The starting design was a 79-residue, three-helix minibinder set against ribonuclease P/MRP protein subunit POP5 from leafhoppers (Cicadellidae). Its first two helices lay along the target's helices, while the third ran from that helical surface to the target's strands. All structures and binding outcomes described here were computed predictions, not measured in the laboratory.

Target sequence: MVRFKHRYFTVEIIPDHLPKLESFQINSHELTKGILNCIQELHGDFGVAAVTSGFKAKYCNPATRIGVIRSRHGPHRLVASSLPFMKSLQNKPVMLRTLYTGATLKQCFKFAVAYQKKELMKVWNSLPNNKARDALKNSFMDLSAFQEMELSIKVSTDLNSQTDAAD

Starting binder: DNAILLFIMRVLDRSLEVLLRTDSTRKIRRAIRLPERVVRRLEREKVGSEEELAKRRMIAILNININGMEAIVEEIKEN

Modelled complex:
Amino acid sequence: MVRFKHRYFTVEIIPDHLPKLESFQINSHELTKGILNCIQELHGDFGVAAVTSGFKAKYCNPATRIGVIRSRHGPHRLVASSLPFMKSLQNKPVMLRTLYTGATLKQCFKFAVAYQKKELMKVWNSLPNNKARDALKNSFMDLSAFQEMELSIKVSTDLNSQTDAAD
Amino acid sequence: DNAILLFIMRVLDRSLEVLLRTDSTRKIRRAIRLPERVVRRLEREKVGSEEELAKRRMIAILNININGMEAIVEEIKEN
């Protein structure tokens, strides 16, 4: 089988019409189509043909507005130069901001997790008082549920450590 | 007190650690179960209007791990 080199982009969708923390309802297929339409507008059928093989949004989270885009190595340069010119998705004005470019999908998700941990801290710090924080904590974090979830993590980790064989 | 925040951060870190250490699709699929259980637990919690945005953000951020691990499994199967 042929093994293709890829490049991956972690992007943020920045719509003009929504508050910063609201969801932008879009799935990976719609994001893929929107970017290909942008490339069509900028570079015509030639640009789309150069990019389309192996091109896919591998991930799109409506609530965080984070997507991860895969392109073949080589054509990825056309993708990278096109993304800043995004004007709309689903007939709504948006910008795409490239946050990270990586050689693997795993590197892009490492970045996305770090980025979103910072965003969670901002939301947590914006809560109106400690009573609101305590109410959410008390509703969720009883000792038995926490211990069960920790055991589940440990079992998964131990099984992974004991069986190094790949699939 | 930020115990729930630390718990969510730990779930994110543990899921990412599994993802970074293996290409076994079985191990990755099993690791998805933890953030899925946390999301289901958060979805069942009734909170006031002031807390609802924070709850939804926690769910959304956990879905990064769930959907990211699913995307990695798909990528491994394609290659």
């Amino acid at each position: 089988m042929v093994r293709f080199k890829h490049r991956y982009f972690t992007v943020e969708i920045i719509p003009d019409h929504l508050p910063k923390l609201e969801s932008f309802q879009i799935n990976s297929h719609e994001l893929t189509k929107g970017i290909l339409n942008c490339i069509q507008e900028l570079h015509g059928d030639f640009g789309v043909a150069a990019v389309t093989s192996g091109f896919k949004a591998k991930y799109c989270n409506p609530a965080t507005r984070i997507g991860v885009i895969r392109s073949r190595h080589g054509p990825h340069r056309l993708v990278a130069s096109s993304l800043p010119f995004m004007k709309s998705l689903q007939n709504k004005p948006v910008m795409l901001r490239t946050l990270y470019t990586g050689a693997t999908l795993k590197q892009c998700f490492k970045f996305a997790v770090a980025y979103q941990k910072k965003e969670l801290m901002k939301v947590w710090n914006s809560l109106p008082n400690n009573k609101a924080r305590d109410a959410l904590k008390n509703s969720f974090m009883d000792l038995s549920a926490f211990q069960e979830m920790e055991l589940s993590i440990k079992v998964s980790t131990d099984l992974n450590s004991q069986t190094d064989a790949a699939d | 007190d930020n115990a729930i925040l630390l718990f969510i951060m730990r779930v994110l870190d543990r899921s990412l650690e599994v993802l970074l250490r293996t290409d076994s699709t079985r191990k990755i699929r099993r690791a998805i179960r933890l953030p899925e259980r946390v999301v289901r637990r958060l979805e069942r919690e009734k909170v006031g209007s002031e807390e609802e945005l924070a709850k939804r953000r926690m769910i959304a951020i956990l879905n990064i791990n769930i959907n990211g691990m699913e995307a990695i499994v798909e990528e491994i199967k394609e290659n």

Binder I4, L5, M58 and I61 covered a hydrophobic patch formed by target L120, W124 and F140. Farther along helix 3, binder E74, E75 and E78 faced a basic cluster, target K56, K58 and R70. Each mutant was built on and compared with the reference, the best design up to that point, and substitutions always refer to the binder.

In R37K/L53A, the original R37 in helix 2 had only grazed target M149, and L53 in helix 3 had rested on target L21. The modelled interface was essentially unchanged, so the start remained the reference. K37 settled against M149 while A53 nearly lost L21, suggesting that these contacts were minor or offset each other.

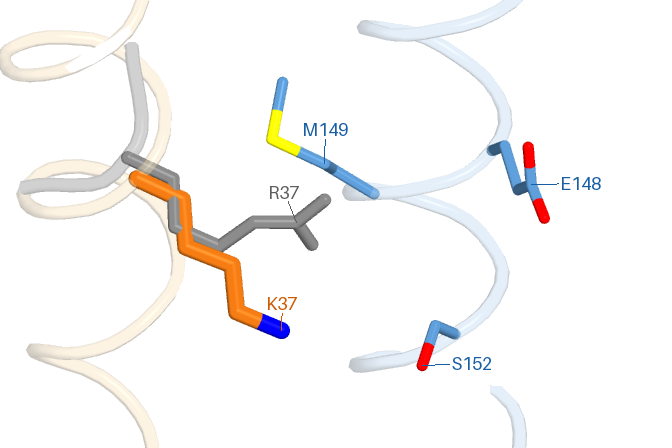
R37K beside target E148, M149 and S152, with the old side chain gray, the new one orange and target residues blue. Each close-up shows one of several predicted models, with close polar atoms joined by dashes; the description keeps to bonds found in a majority of the models.

L5A/E75I altered both ends of the binder. L5 had lain against target L120, M121 and W124, while E75 had hydrogen-bonded to target Y8 and formed salt bridges with K58 and R70. The modelled interface deteriorated. A5 reached only W124, and I75 touched target K58 and L105 without the polar bonds. Neighboring binder E74 and E78 also lost salt bridges. Reduced hydrophobic cover and lost charge pairing could each have contributed.

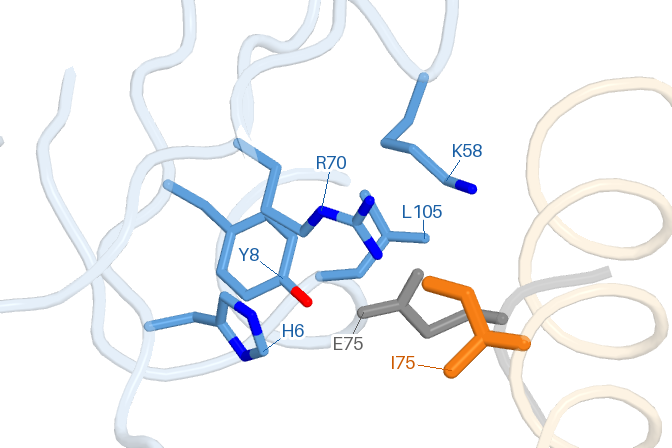
E75I among target Y8, K58, R70 and L105.

Both substitutions of F7H/L20F fell in helix 1, where F7 had contacted target F146 and L20 target K106. The modelled interface held steady. H7 kept a ring against F146, probably standing in for phenylalanine, and F20 extended to target K110 without evident benefit.

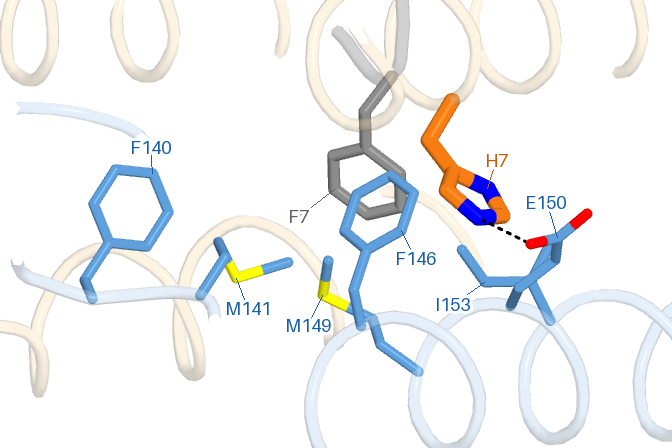
F7H near target F140, F146 and M149.

A71G/E78F replaced a helix 3 alanine touching target F109 and a glutamate paired with target K58 and R70. This mutant's modelled interface deteriorated. Both new residues made only glancing contacts, and binder I72 lost target F109. Phenylalanine could not replace the salt bridges, and flexible glycine may have loosened the helix, but the effects were not separated.

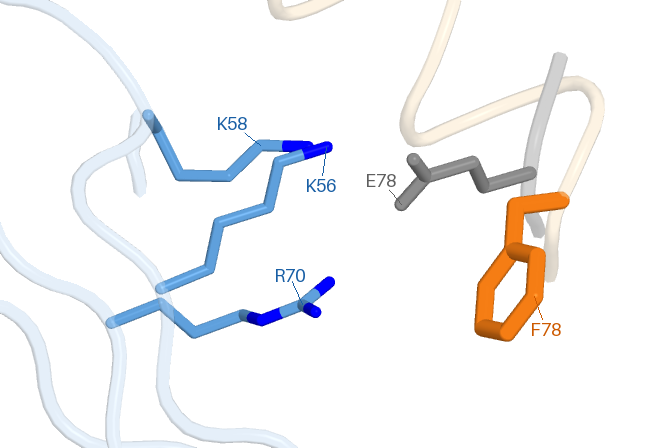
E78F with target K56, K58 and R70.

I4L/I64D exchanged two isoleucines: I4 in helix 1 had leaned on target W124 and F140, and I64 in helix 3 on target Y59 and Q116. The modelled interface improved, and this mutant became the reference. L4 fitted against target L136, K137 and F140, while D64 hydrogen-bonded to target N61 and T64. Binder S15 and L16 gained contact with target F109 as binder A71 lost it. The benefit may have come from leucine's different branching, the new hydrogen bonds, or both.

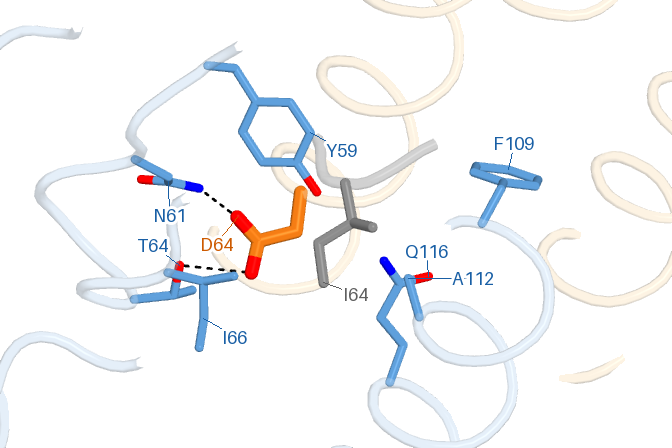
I64D among target Y59, N61, T64 and Q116.

In A3S/L19V, both in helix 1, A3 had scarcely reached target L143, while L19 had touched target F109 and made a backbone hydrogen bond to K106. No appreciable change in the modelled interface followed. S3 stayed peripheral, and V19 preserved both interactions, as seemed reasonable for a conservative exchange at a position bonding through its backbone.

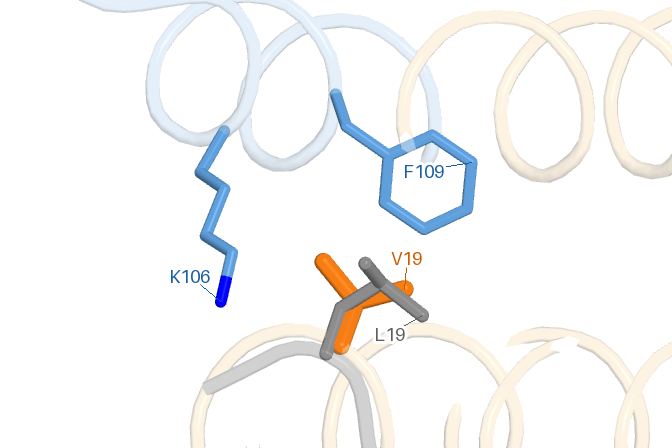
L19V beside target K106 and F109.

F7R/R37Y removed the ring facing target F146 and placed another where R37 now met target M149. The modelled interface stayed about level. R7 lay along target M141, L143 and F146, and Y37 against M141 and M149. Arginine's long carbon chain may have replaced some of the ring's surface, but the wider contact brought no clear gain.

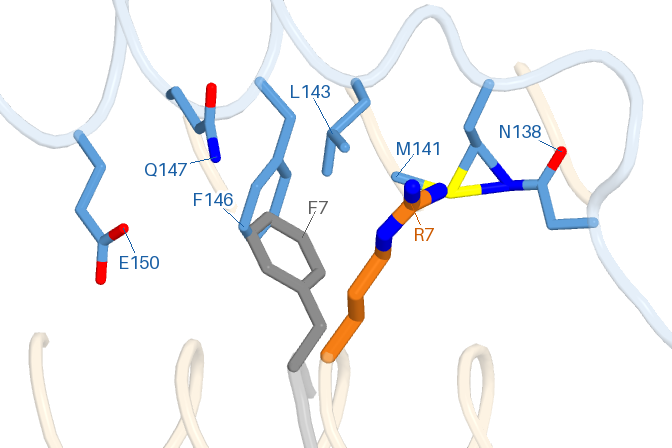
F7R near target M141, L143, F146 and E150.

E45A/D64A removed two acids, the loop residue E45 beside target S139 and the aspartate bonded to target N61 and T64. The modelled interface improved, making I4L/E45A/I64A, as counted from the start, the new reference. A45 still touched S139, and A64 sat against N61 and T64 with a backbone hydrogen bond to target Y59. Binder V47 also reached target L136. Burying a carboxylate costs favorable contacts with water, so shedding one may have outweighed the lost side-chain bonds, though neither alanine was tested alone.

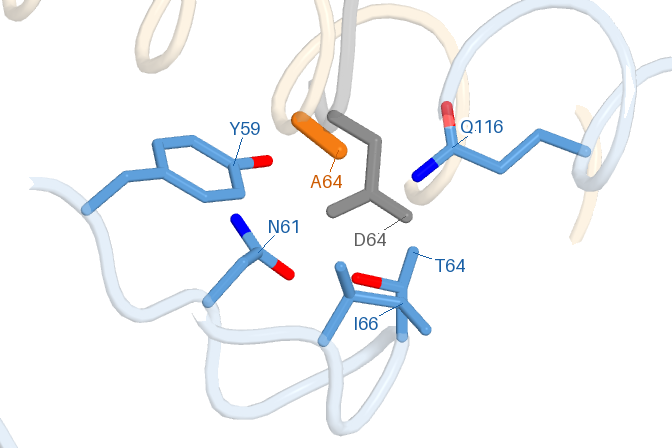
D64A among target Y59, N61 and T64.

R26H/R41A took two arginines from helix 2. R26 had made no lasting target contact, and R41 had rested on target F140. The modelled interface was much as before. H26 remained unengaged and A41 touched target F140 and F146, so neither long, charged side chain appeared necessary.

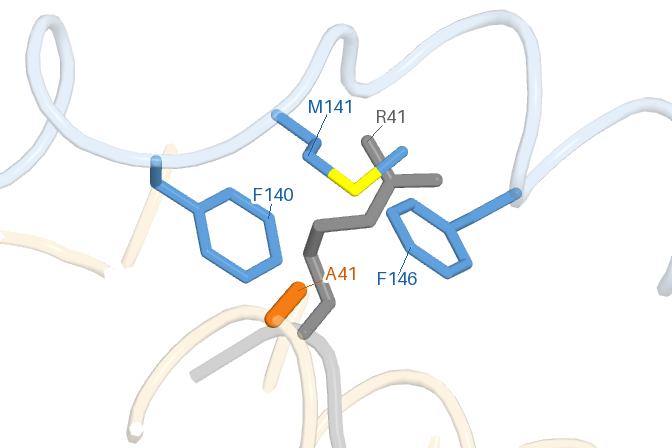
R41A beside target F140, M141 and F146.

N2D/D23N swapped amide and acid at two loop positions, where N2 had hydrogen-bonded to target W124 and D23 had formed a salt bridge with target K106. This left the modelled interface about the same. D2 kept the bond to W124 and N23 hydrogen-bonded to K106, suggesting that an acceptor atom mattered more than charge.

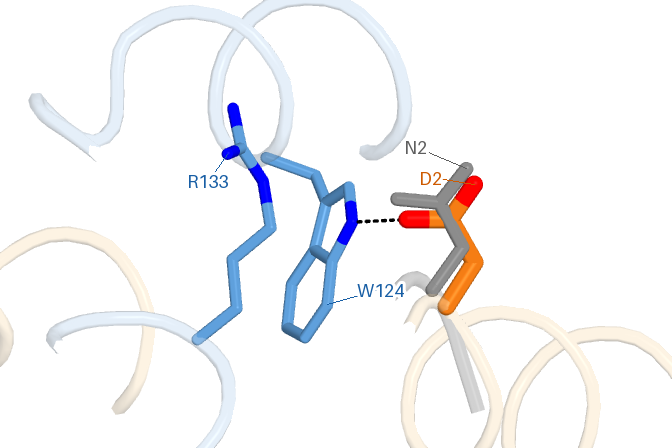
N2D with target W124 and R133.

In L4E/R30Q, L4 had been nestled among target W124, L136, K137 and F140, whereas R30 in helix 2 had only brushed target L159. Here the modelled interface deteriorated. E4 retained just a faint contact with W124, binder V47 and E51 lost target L136, and Q30 stayed marginal. A charge in a largely hydrophobic pocket was the likeliest cause, although the pairing left this unproven.

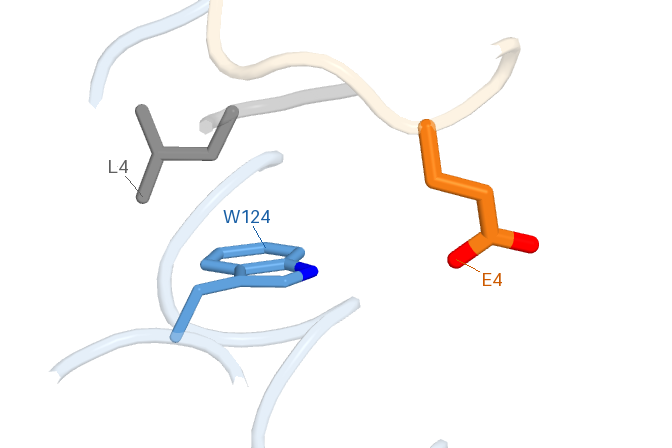
L4E near target W124, with the old binder laid onto the new pose.

R30F/L34Y put aromatic rings on helix 2, replacing the arginine near target L159 and a leucine touching target I153. The modelled interface neither improved nor deteriorated appreciably. F30 met target S156 and L159, while Y34 contacted target S152 and I153 and hydrogen-bonded to the backbone of M149. The contacts did not explain the lack of gain.

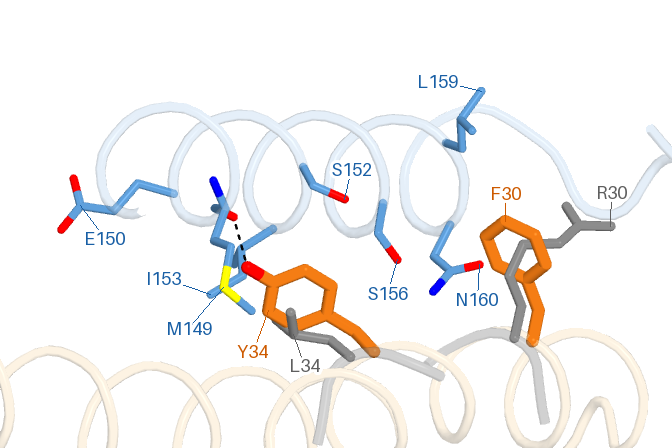
R30F/L34Y along target M149, S152, I153, S156 and L159.

R14H/A64E changed a helix 1 arginine lying on target I153 and the alanine beside target Y59, N61 and T64. The modelled interface showed little net change. H14 hydrogen-bonded to target S156 and E64 to target T64, while binder R57 lost its bond to the backbone of target A63. An acid thus seemed acceptable at position 64, at least alongside H14, which argued against a simple rule excluding charge there.

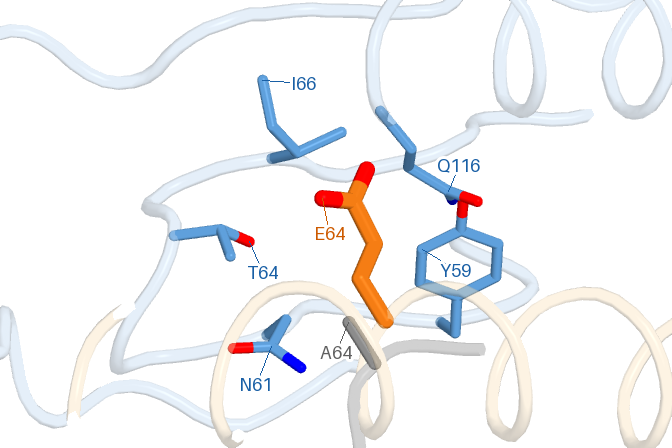
A64E among target Y59, N61, T64 and I66.

I61A/A71I moved bulk along helix 3, where I61 had pressed against target Q116 and L120, and A71 against target Y59. The modelled interface deteriorated sharply. A61 hardly reached Q116, and although I71 touched target K58 and Y59, binder A64 lost its packing with target N61 and binder E75 its packing with target K58. A cavity at position 61, crowding at 71, or both may have unseated the helix.

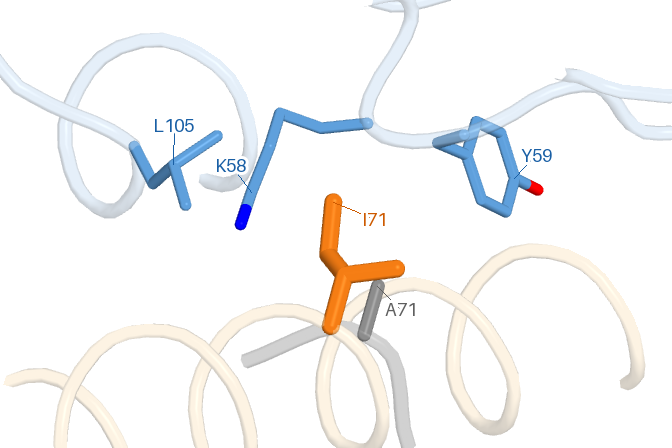
A71I beside target K58, Y59 and L105.

I8V/K55R shortened a helix 1 residue touching target L120 and enlarged a helix 3 residue touching target L136. The modelled interface was largely unaffected, and the reference stood. V8 drew back from L120 while R55 kept L136. Binder L5, M58 and I61 probably covered L120 well enough to absorb the loss.

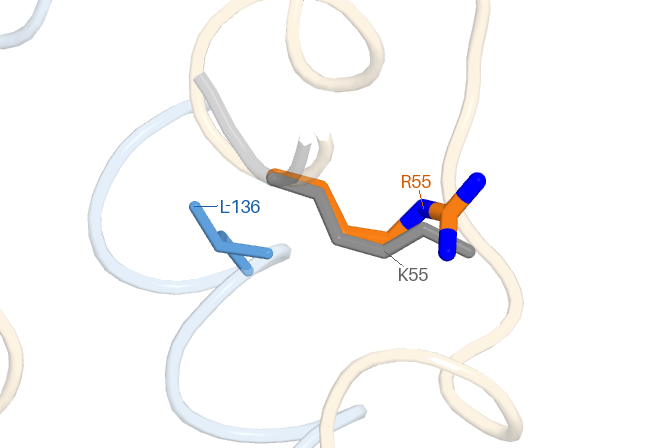
K55R next to target L136.

The best design overall was I4L/E45A/I64A, whose modelled interface was confidently predicted and greatly improved over the start.

Final binder: DNALLLFIMRVLDRSLEVLLRTDSTRKIRRAIRLPERVVRRLERAKVGSEEELAKRRMIAILNANINGMEAIVEEIKEN

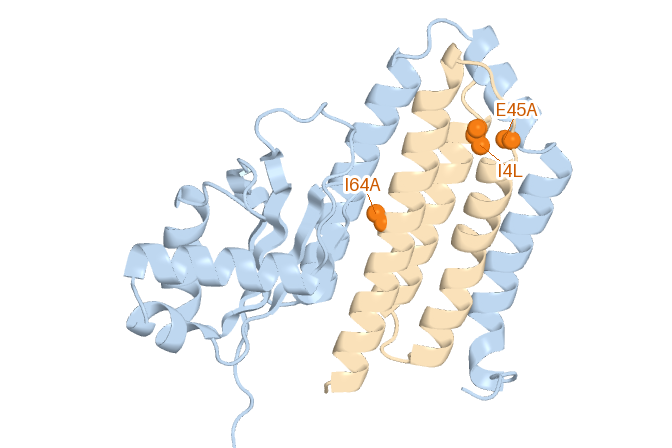
The whole final complex, with the target pale blue, the binder pale orange and the side chains that differ from the start as orange spheres.

Because substitutions came in pairs, the lessons for single positions remained inferences. The predictions favored substantial nonpolar side chains over target L120, W124, L136 and F140, supplied by binder L4, L5 and I61 alongside the unvaried M58. They also favored glutamates at binder positions 75 and 78, facing target K56, K58 and R70. Alanine served well at binder positions 45, 64 and 71, with some tolerance for an acid at 64, while positions 2 and 23 accepted either an amide or an acid. Extra aromatic bulk on helix 2 brought no predicted advantage. The changes to avoid were those found in mutants whose modelled interface deteriorated: an acid at position 4, truncation at 5 or 61, glycine or a bulky branched residue at 71, and hydrophobic replacements for the glutamates at 75 and 78.